# Editing a nanobody against a dimethyladenosine transferase

The target was a protein from Actinomycetota annotated as a dimethyladenosine transferase, and the sequence used may be one domain of it. The site combined exposed strands, neighbouring loops and a helix bearing aromatic side chains.

Target sequence: MSQNDKQVSASREIAASAESLFKIVADASFHPVIDGSGTVRSSTGKSEPLRLGSKFGMNMKMGLPYRLTSTVVEFEQDRRIAWQHPGKHIWRYTFEPLDEVDGKPRTLVTETFDWAPSPIKFYIEGFGWPKRHKVNMAKTLEKLDAYVTNRASAL

Starting nanobody (VHH, 125 residues): QVQLVESGGGVVQPGRSLRLSCAASGSVSSIIVEGWYRQAPGKQRELVASILVEPGKTNYADSVKGRFTISRDNSKNTMYLQMNSLKPEDTAVYYCYAFALIWKTKDGAWFELYWGQGTQVTVSS

Co-folded model of the target and the binder:
Amino acid sequence: MSQNDKQVSASREIAASAESLFKIVADASFHPVIDGSGTVRSSTGKSEPLRLGSKFGMNMKMGLPYRLTSTVVEFEQDRRIAWQHPGKHIWRYTFEPLDEVDGKPRTLVTETFDWAPSPIKFYIEGFGWPKRHKVNMAKTLEKLDAYVTNRASAL
Amino acid sequence: QVQLVESGGGVVQPGRSLRLSCAASGSVSSIIVEGWYRQAPGKQRELVASILVEPGKTNYADSVKGRFTISRDNSKNTMYLQMNSLKPEDTAVYYCYAFALIWKTKDGAWFELYWGQGTQVTVSS
Repeated sequence: MSQNDKQVSASREIAASAESLFKIVADASFHPVIDGSGTVRSSTGKSEPLRLGSKFGMNMKMGLPYRLTSTVVEFEQDRRIAWQHPGKHIWRYTFEPLDEVDGKPRTLVTETFDWAPSPIKFYIEGFGWPKRHKVNMAKTLEKLDAYVTNRASAL
Repeated sequence: QVQLVESGGGVVQPGRSLRLSCAASGSVSSIIVEGWYRQAPGKQRELVASILVEPGKTNYADSVKGRFTISRDNSKNTMYLQMNSLKPEDTAVYYCYAFALIWKTKDGAWFELYWGQGTQVTVSS
């Protein structure tokens, strides 16, 4: 069975460099700031750049508060980062630089939810999480865009 | 914490049946999903069957539907895999797993995934 059957994605063009966007996403302390789901409350560690094999914790709430630890499983500086949750499903970001507009960099950012490797994949599907995650990923990309736009405006 | 112990593997002829058991101990009330993976020599581990502890909903890989049945005895905290009409391609190490929301003293509640040690199933003439 194809891995593509178990993935959903959202994409957004953002007027910022791949380097600057990657730096935000590769720092777990910013995940609550850009989270479109409303479930990510805070990171458990210091603000440090993530690398391949990095483990980072998140304080979560979905009615009940809980924690999880993620592990970075894919890493290409300024181009791709992915982490795996305890259920083995994967969250992936890719950053594709585009042609500049008016001398300013632009990037196509794609967030992908991949549940193919998960031992709980049937229940992920049965509770409708992939559709919900796609909406929330689009919101995350909107918040990321707004965050970099607000920083540029404030400067 | 959760500990999982598989049993019931063995060598059988094609067309015969086996029943695997997975006994859970420790923080067993925290288990949300249990199931079985298998890994044949030289192949990737594949999901075989799973069960949501409450209300007991089951799911199966296409390769085993109609032949395998997963069930759970909640009073014994034991999961079973009834394997009927076994084929040589069912030969693998079978692993049980559990996905749980575990209370860790001082750290709060955490999602955790636990694995058994595996039990060998061999289907051959």

All structures and binding outcomes here were predicted by computer, not measured. Numbering is sequential along each chain and follows no antibody scheme. Each mutant was made from, and compared with, the reference, meaning the best design up to that point.

## The CDRs across the helix and strands

The first mutant combined Val33Ile, Trp103Arg and Ala109Leu. Val33 had touched target Ile120 and Tyr123, Trp103 had no steady partner, and Ala109 shared a backbone hydrogen bond with target Arg67. It scored far below the reference. No reliable pose emerged, and no single edit could be blamed.

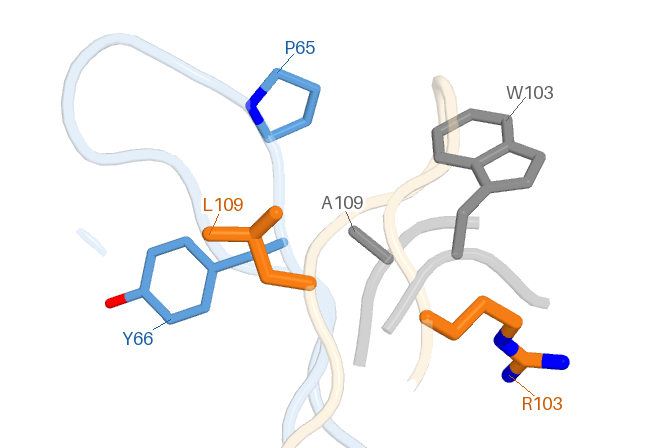
Ala109Leu and Trp103Arg with target Pro65 and Tyr66, showing old side chains in gray, new ones in orange and target residues in blue. Each close-up shows one of several predicted models, with close polar atoms joined by dashes; the discussion ignores those that don't recur across predictions.

Leu52Ile changed a CDR2 residue that lay against target Tyr123 and Phe127 and made a backbone hydrogen bond to Tyr123. The edit was expected to enhance affinity greatly, and the mutant became the reference. Ile52 kept only the Tyr123 packing, while binder Trp115 gained target Pro119 and binder Phe111 lost target Pro86. The β-branched side chain may have seated the nanobody differently, but the contacts did not explain so large a gain.

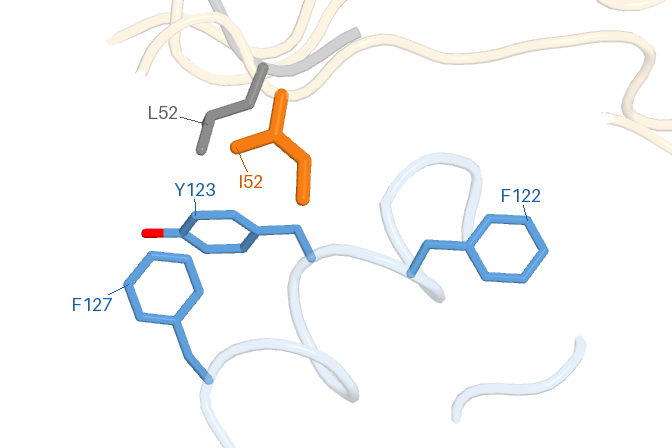
Leu52Ile with target Phe122, Tyr123 and Phe127.

Asn59Trp, Trp110Ile and Phe111Gln came next. Asn59 had touched target Phe122, Trp110 target Arg67 and Leu68, and Phe111 target Tyr66. This mutant underperformed badly in silico. Trp59 stayed on Phe122, but Ile110 only grazed Arg67, and Gln111 met target Pro86, which binder Phe99 lost. Removing broad aromatic cover from the strand was a plausible cause, though no edit was isolated.

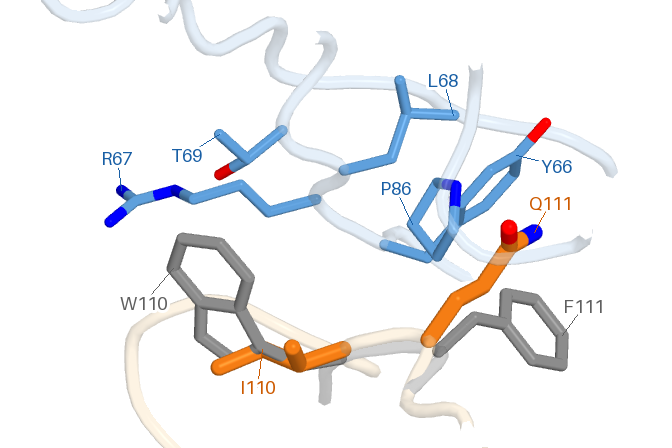
Phe111Gln and Trp110Ile with target Tyr66, Arg67, Leu68, Thr69 and Pro86.

Ala109Leu was then tried alone, at the residue whose backbone paired with target Arg67. The mutant scored about level with the reference and was not kept. Leu109 preserved the hydrogen bond, which needs no particular side chain, and reached target Tyr66 without evident benefit.

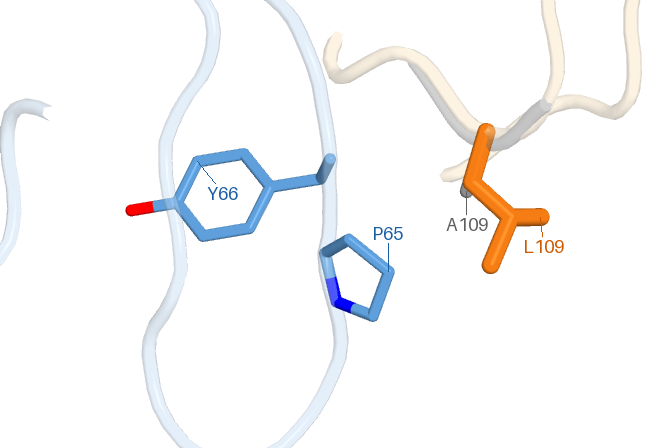
Ala109Leu with target Pro65 and Tyr66.

Another mutant joined Val33Tyr, Asp107Glu and Ala109Asn. Val33 sat against target Ile120 and Tyr123, while the other two made backbone hydrogen bonds to target Arg67, with Asp107 adding a salt bridge. Predicted affinity was essentially unchanged, and the reference stood. Tyr33 added target Phe122, and the backbone bonds survived although the salt bridge did not. Either these positions were tolerant or gains and losses cancelled.

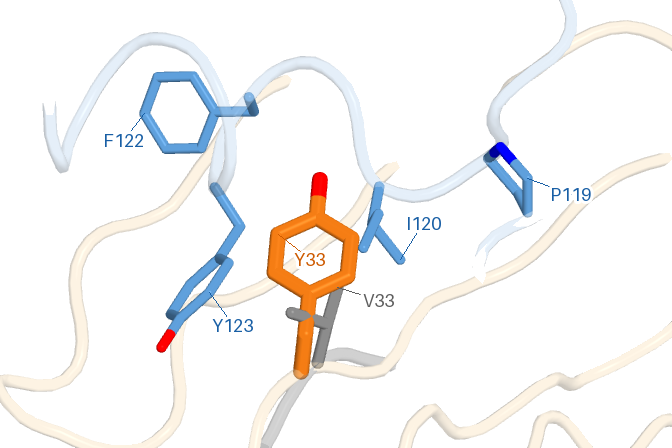
Val33Tyr with target Pro119, Ile120, Phe122 and Tyr123.

Val33Ile, Gly108Ile and Ala109Leu were also made together. Val33 touched target Ile120 and Tyr123, Gly108 had no lasting contact, and Ala109 paired with target Arg67. The mutant scored above the reference and replaced it, so these edits were carried forward with Leu52Ile.

Ile33 added target Phe122, Ile108 lay along Arg67, and Leu109 reached target Leu64 while keeping its backbone bond. Binder Ile52 and Lys57 also met Phe122 as binder Leu47 left it, and binder Tyr37 gained a hydrogen bond to the backbone of target Pro119. Extra nonpolar surface probably helped, but the credit belonged to the set. Val33Ile and Ala109Leu had also been in the first mutant, which cast suspicion on Trp103Arg there, although positions 52 and 108 differed too.

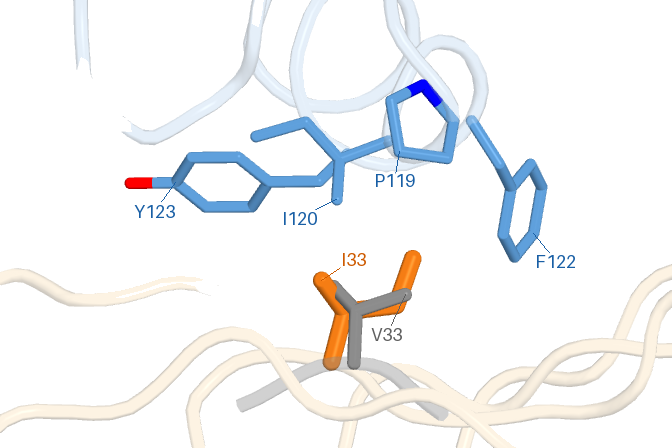
Val33Ile with target Pro119, Ile120, Phe122 and Tyr123.

## Around the target's aromatic residues

Lys57Ala, Phe99Tyr and Phe111Tyr spanned the site. Lys57 had rested on target Phe122, and Phe99 on target Pro86, Gly87 and Ile120, while Phe111 touched target Tyr66 and paired with the Arg67 backbone. The combination was expected to reduce affinity sharply. It could not be placed with confidence. Burying new hydroxyl groups may have been costly, but so may trimming the lysine.

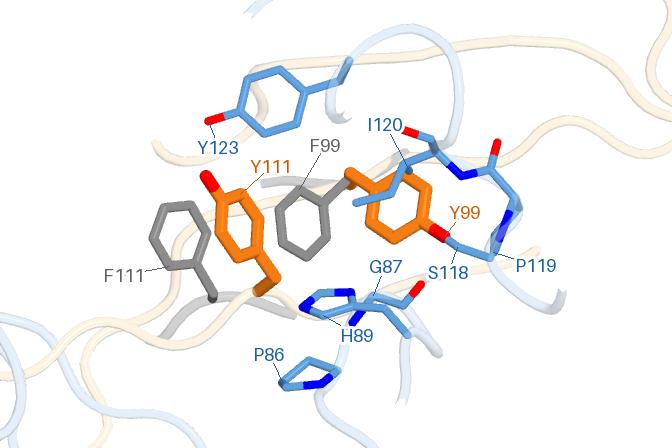
Phe111Tyr and Phe99Tyr laid onto the earlier design's pose, with target residues including Pro86, Gly87, Pro119 and Ile120.

Lys57Ala alone shortened the side chain lying on target Phe122. This mutant fell far below the reference in silico. Ala57 hardly reached the ring, and binder Tyr37 lost its hydrogen bond to target Pro119. Lysine's long hydrocarbon stem had probably served as a packing surface, and its loss could have been enough to sink the previous mutant.

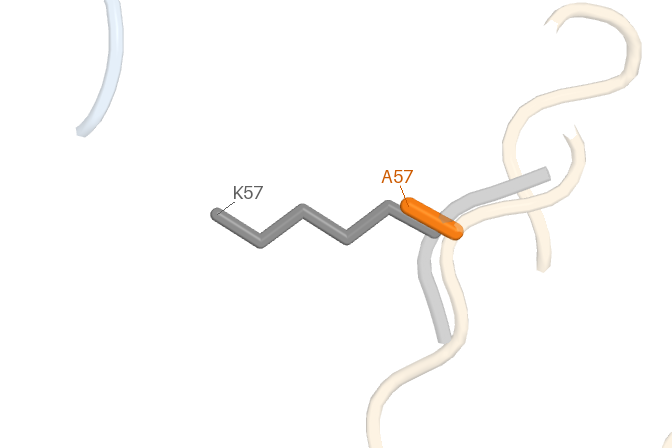
Lys57Ala, with the old binder laid onto the new pose.

Pro55Arg altered a CDR2 residue with no steady target partner. Its predicted binding roughly matched the reference, so proline stayed. Arg55 reached target Phe127, a contact that may have been too exposed to add much.

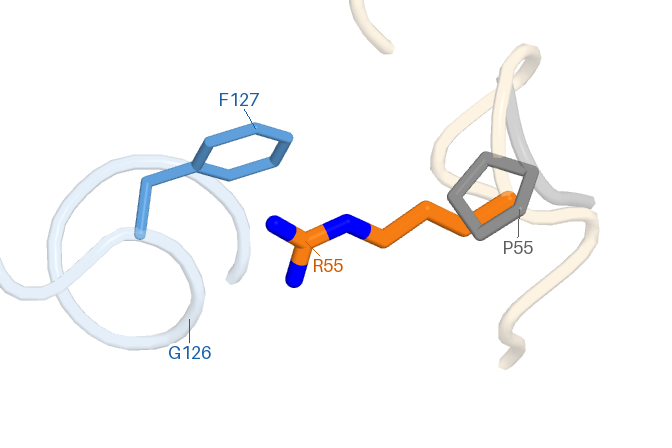
Pro55Arg with target Gly126 and Phe127.

In CDR1, Ile32Lys replaced a side chain that leaned on target Tyr123. A large loss of affinity was predicted, with no dependable pose. Trading a branched hydrophobe for a flexible, charged chain likely spoiled the fit against the ring.

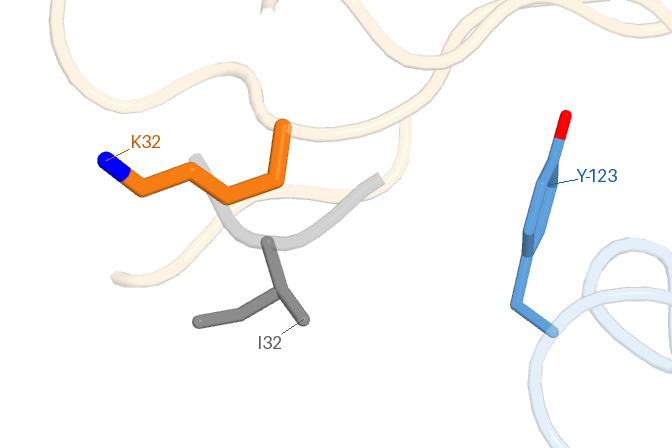
Ile32Lys with target Tyr123.

Ser50Arg changed a CDR2 residue that only brushed target Phe122. The mutant scored far lower than the reference and had no convincing pose. There may have been too little room for arginine, or too little water for its charge.

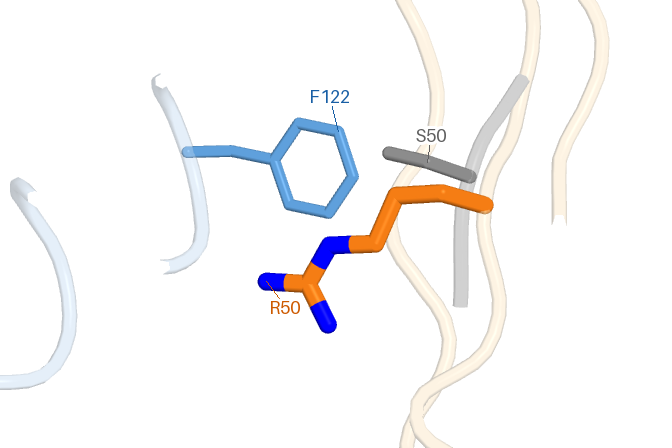
Ser50Arg with target Phe122.

## CDR3 and the target's proline loops

Phe99Leu edited the residue that bridged target Pro86, Gly87 and Ile120. It underperformed by a wide margin in silico, and its placement was uncertain. Leucine is also hydrophobic, so the ring's reach and flat shape probably mattered here.

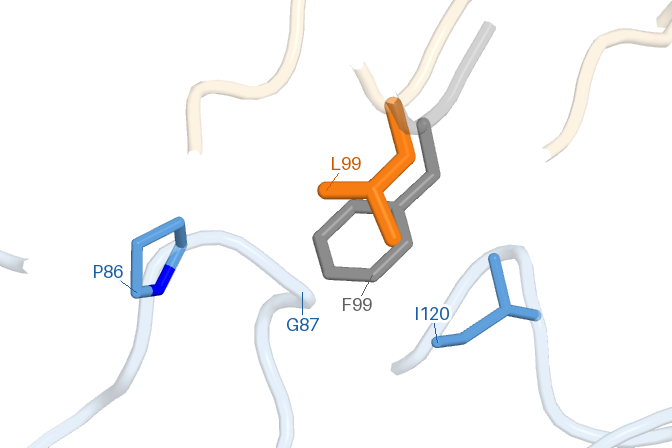
Phe99Leu with target Pro86, Gly87 and Ile120.

Tyr97Glu, Leu101Phe and Leu113Ile followed. Tyr97 had hydrogen-bonded to the backbone of target Pro119 and touched target Ile120, Leu101 grazed target Tyr66, and Leu113 lay against target Lys88 and Pro119. Together they were expected to reduce affinity severely, and no trustworthy complex emerged. A carboxylate beside a nonpolar loop was a reasonable suspect, but the edits were not separated.

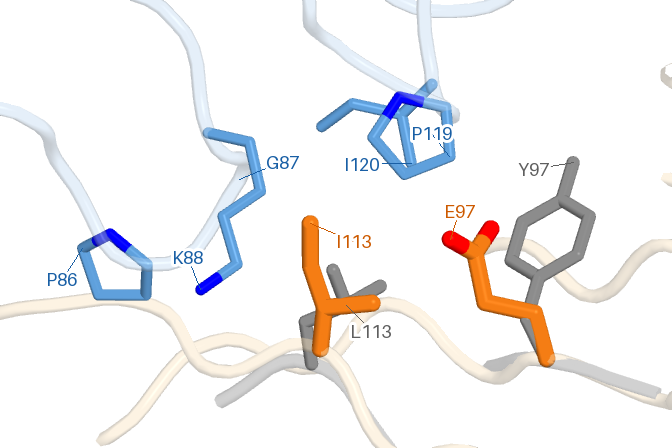
Leu113Ile and Tyr97Glu laid onto the earlier design's pose, with target Pro86, Gly87, Lys88, Pro119 and Ile120.

## The helix face and its rim

Ile32Lys, Pro55Arg and Lys57Ala were then combined. Ile32 had touched target Tyr123 and Lys57 target Phe122, while Pro55 had no regular contact. The mutant scored far below the reference, without a reliable pose. That agreed with the single edits at 32 and 57, and Arg55 offered no rescue.

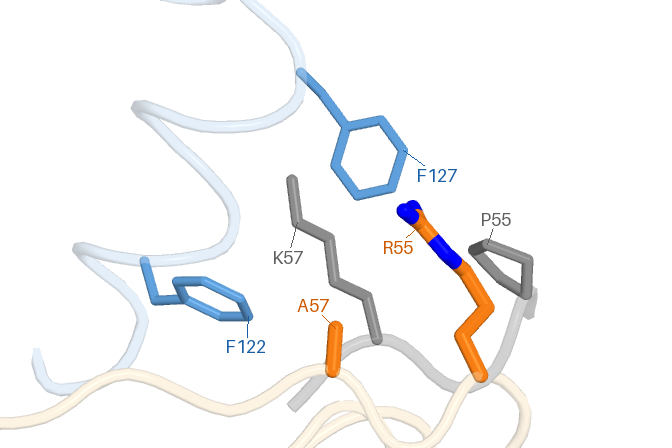
Lys57Ala and Pro55Arg with target Phe122 and Phe127.

Ser50Gly removed the small side chain that skimmed target Phe122. Predicted affinity dropped steeply. Gly50 still just reached the ring, but binder Lys57 lost its contact there. Glycine may have loosened the backbone that positions CDR2, which would make serine important despite its faint contact.

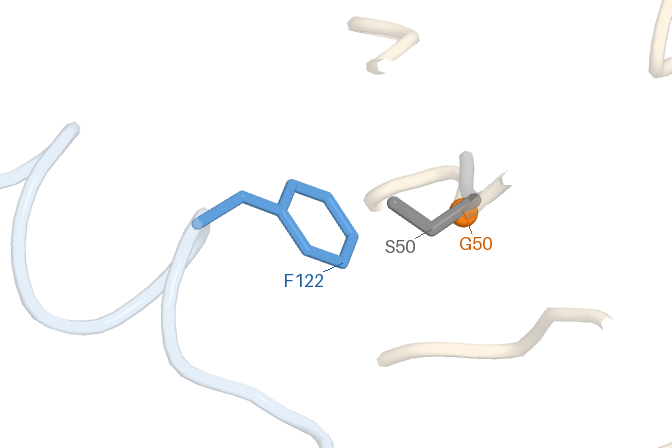
Ser50Gly with target Phe122.

Ser30Arg, Glu54Ser and Lys104Gly changed one residue in each CDR. Glu54 had lightly touched target Phe127, and the others had no stable partners. The mutant performed about the same in silico and was not adopted. Contacts at these positions were unchanged, suggesting that they mostly faced solvent.

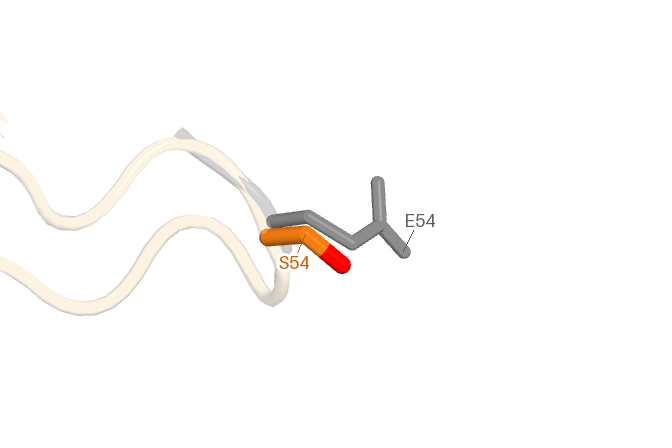
Close-up of Glu54Ser, with no target residue near enough to be drawn.

Ser50Trp put an aromatic side chain where serine had brushed target Phe122. It scored far beneath the reference and yielded no credible pose. Taken with arginine and glycine, it suggested a tight space that needed a small side chain and tolerated little backbone freedom.

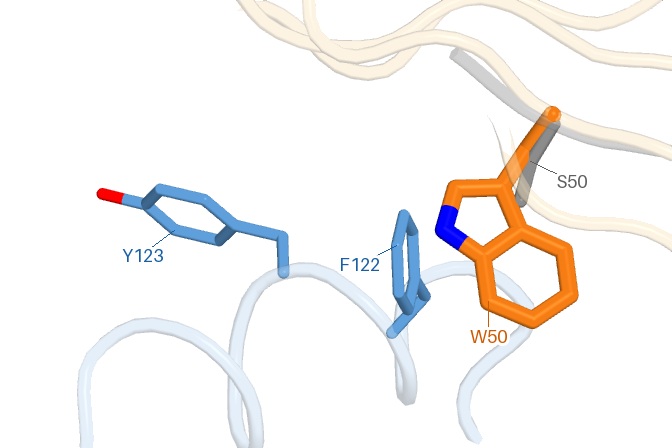
Ser50Trp laid onto the earlier design's pose, with target Phe122 and Tyr123.

## The interface as a whole

The best design carried Val33Ile, Leu52Ile, Gly108Ile and Ala109Leu. It scored far above the starting nanobody, and its interface was predicted with confidence.

Final sequence: QVQLVESGGGVVQPGRSLRLSCAASGSVSSIIIEGWYRQAPGKQRELVASIIVEPGKTNYADSVKGRFTISRDNSKNTMYLQMNSLKPEDTAVYYCYAFALIWKTKDILWFELYWGQGTQVTVSS

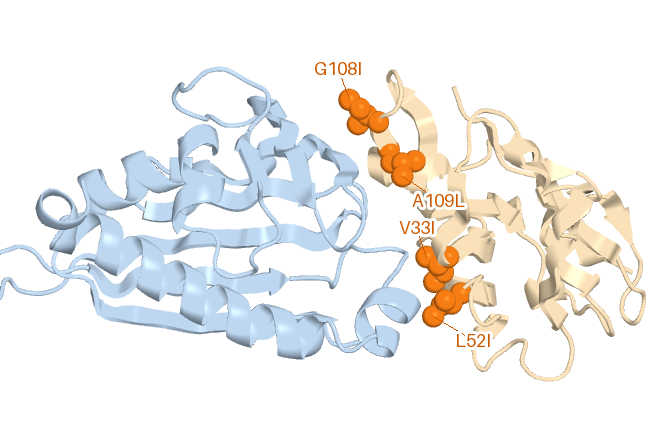
The final complex, with the target in pale blue, the binder in pale orange and side chains that differ from the start as orange spheres.

The predictions favored nonpolar cover for the target's helix residues Phe122, Tyr123 and Phe127. The binder supplied it with isoleucines at 32, 33 and 52 and the long side chain of Lys57, with Asn59 alongside and a small serine at 50. At the target's loops, they favored binder Phe99 across Pro86, Gly87 and Ile120. Binder Tyr37 and Tyr97 hydrogen-bonded to the backbone of target Pro119, and binder Leu113 and Trp115 lay against that proline, though none of these four was tested alone.

Along the target's strand, the favored design paired the backbones of binder 109 and 111 with target Arg67, and surrounded it with aliphatic side chains at 108 and 109 and aromatic ones at 110 and 111. Binder positions 30, 54, 55 and 104 tolerated the edits tried. The predictions argued against lysine at 32, alanine at 57, leucine at 99, and either bulk or glycine at 50. Less directly, they also disfavored giving up the rings at 97, 103, 110 and 111.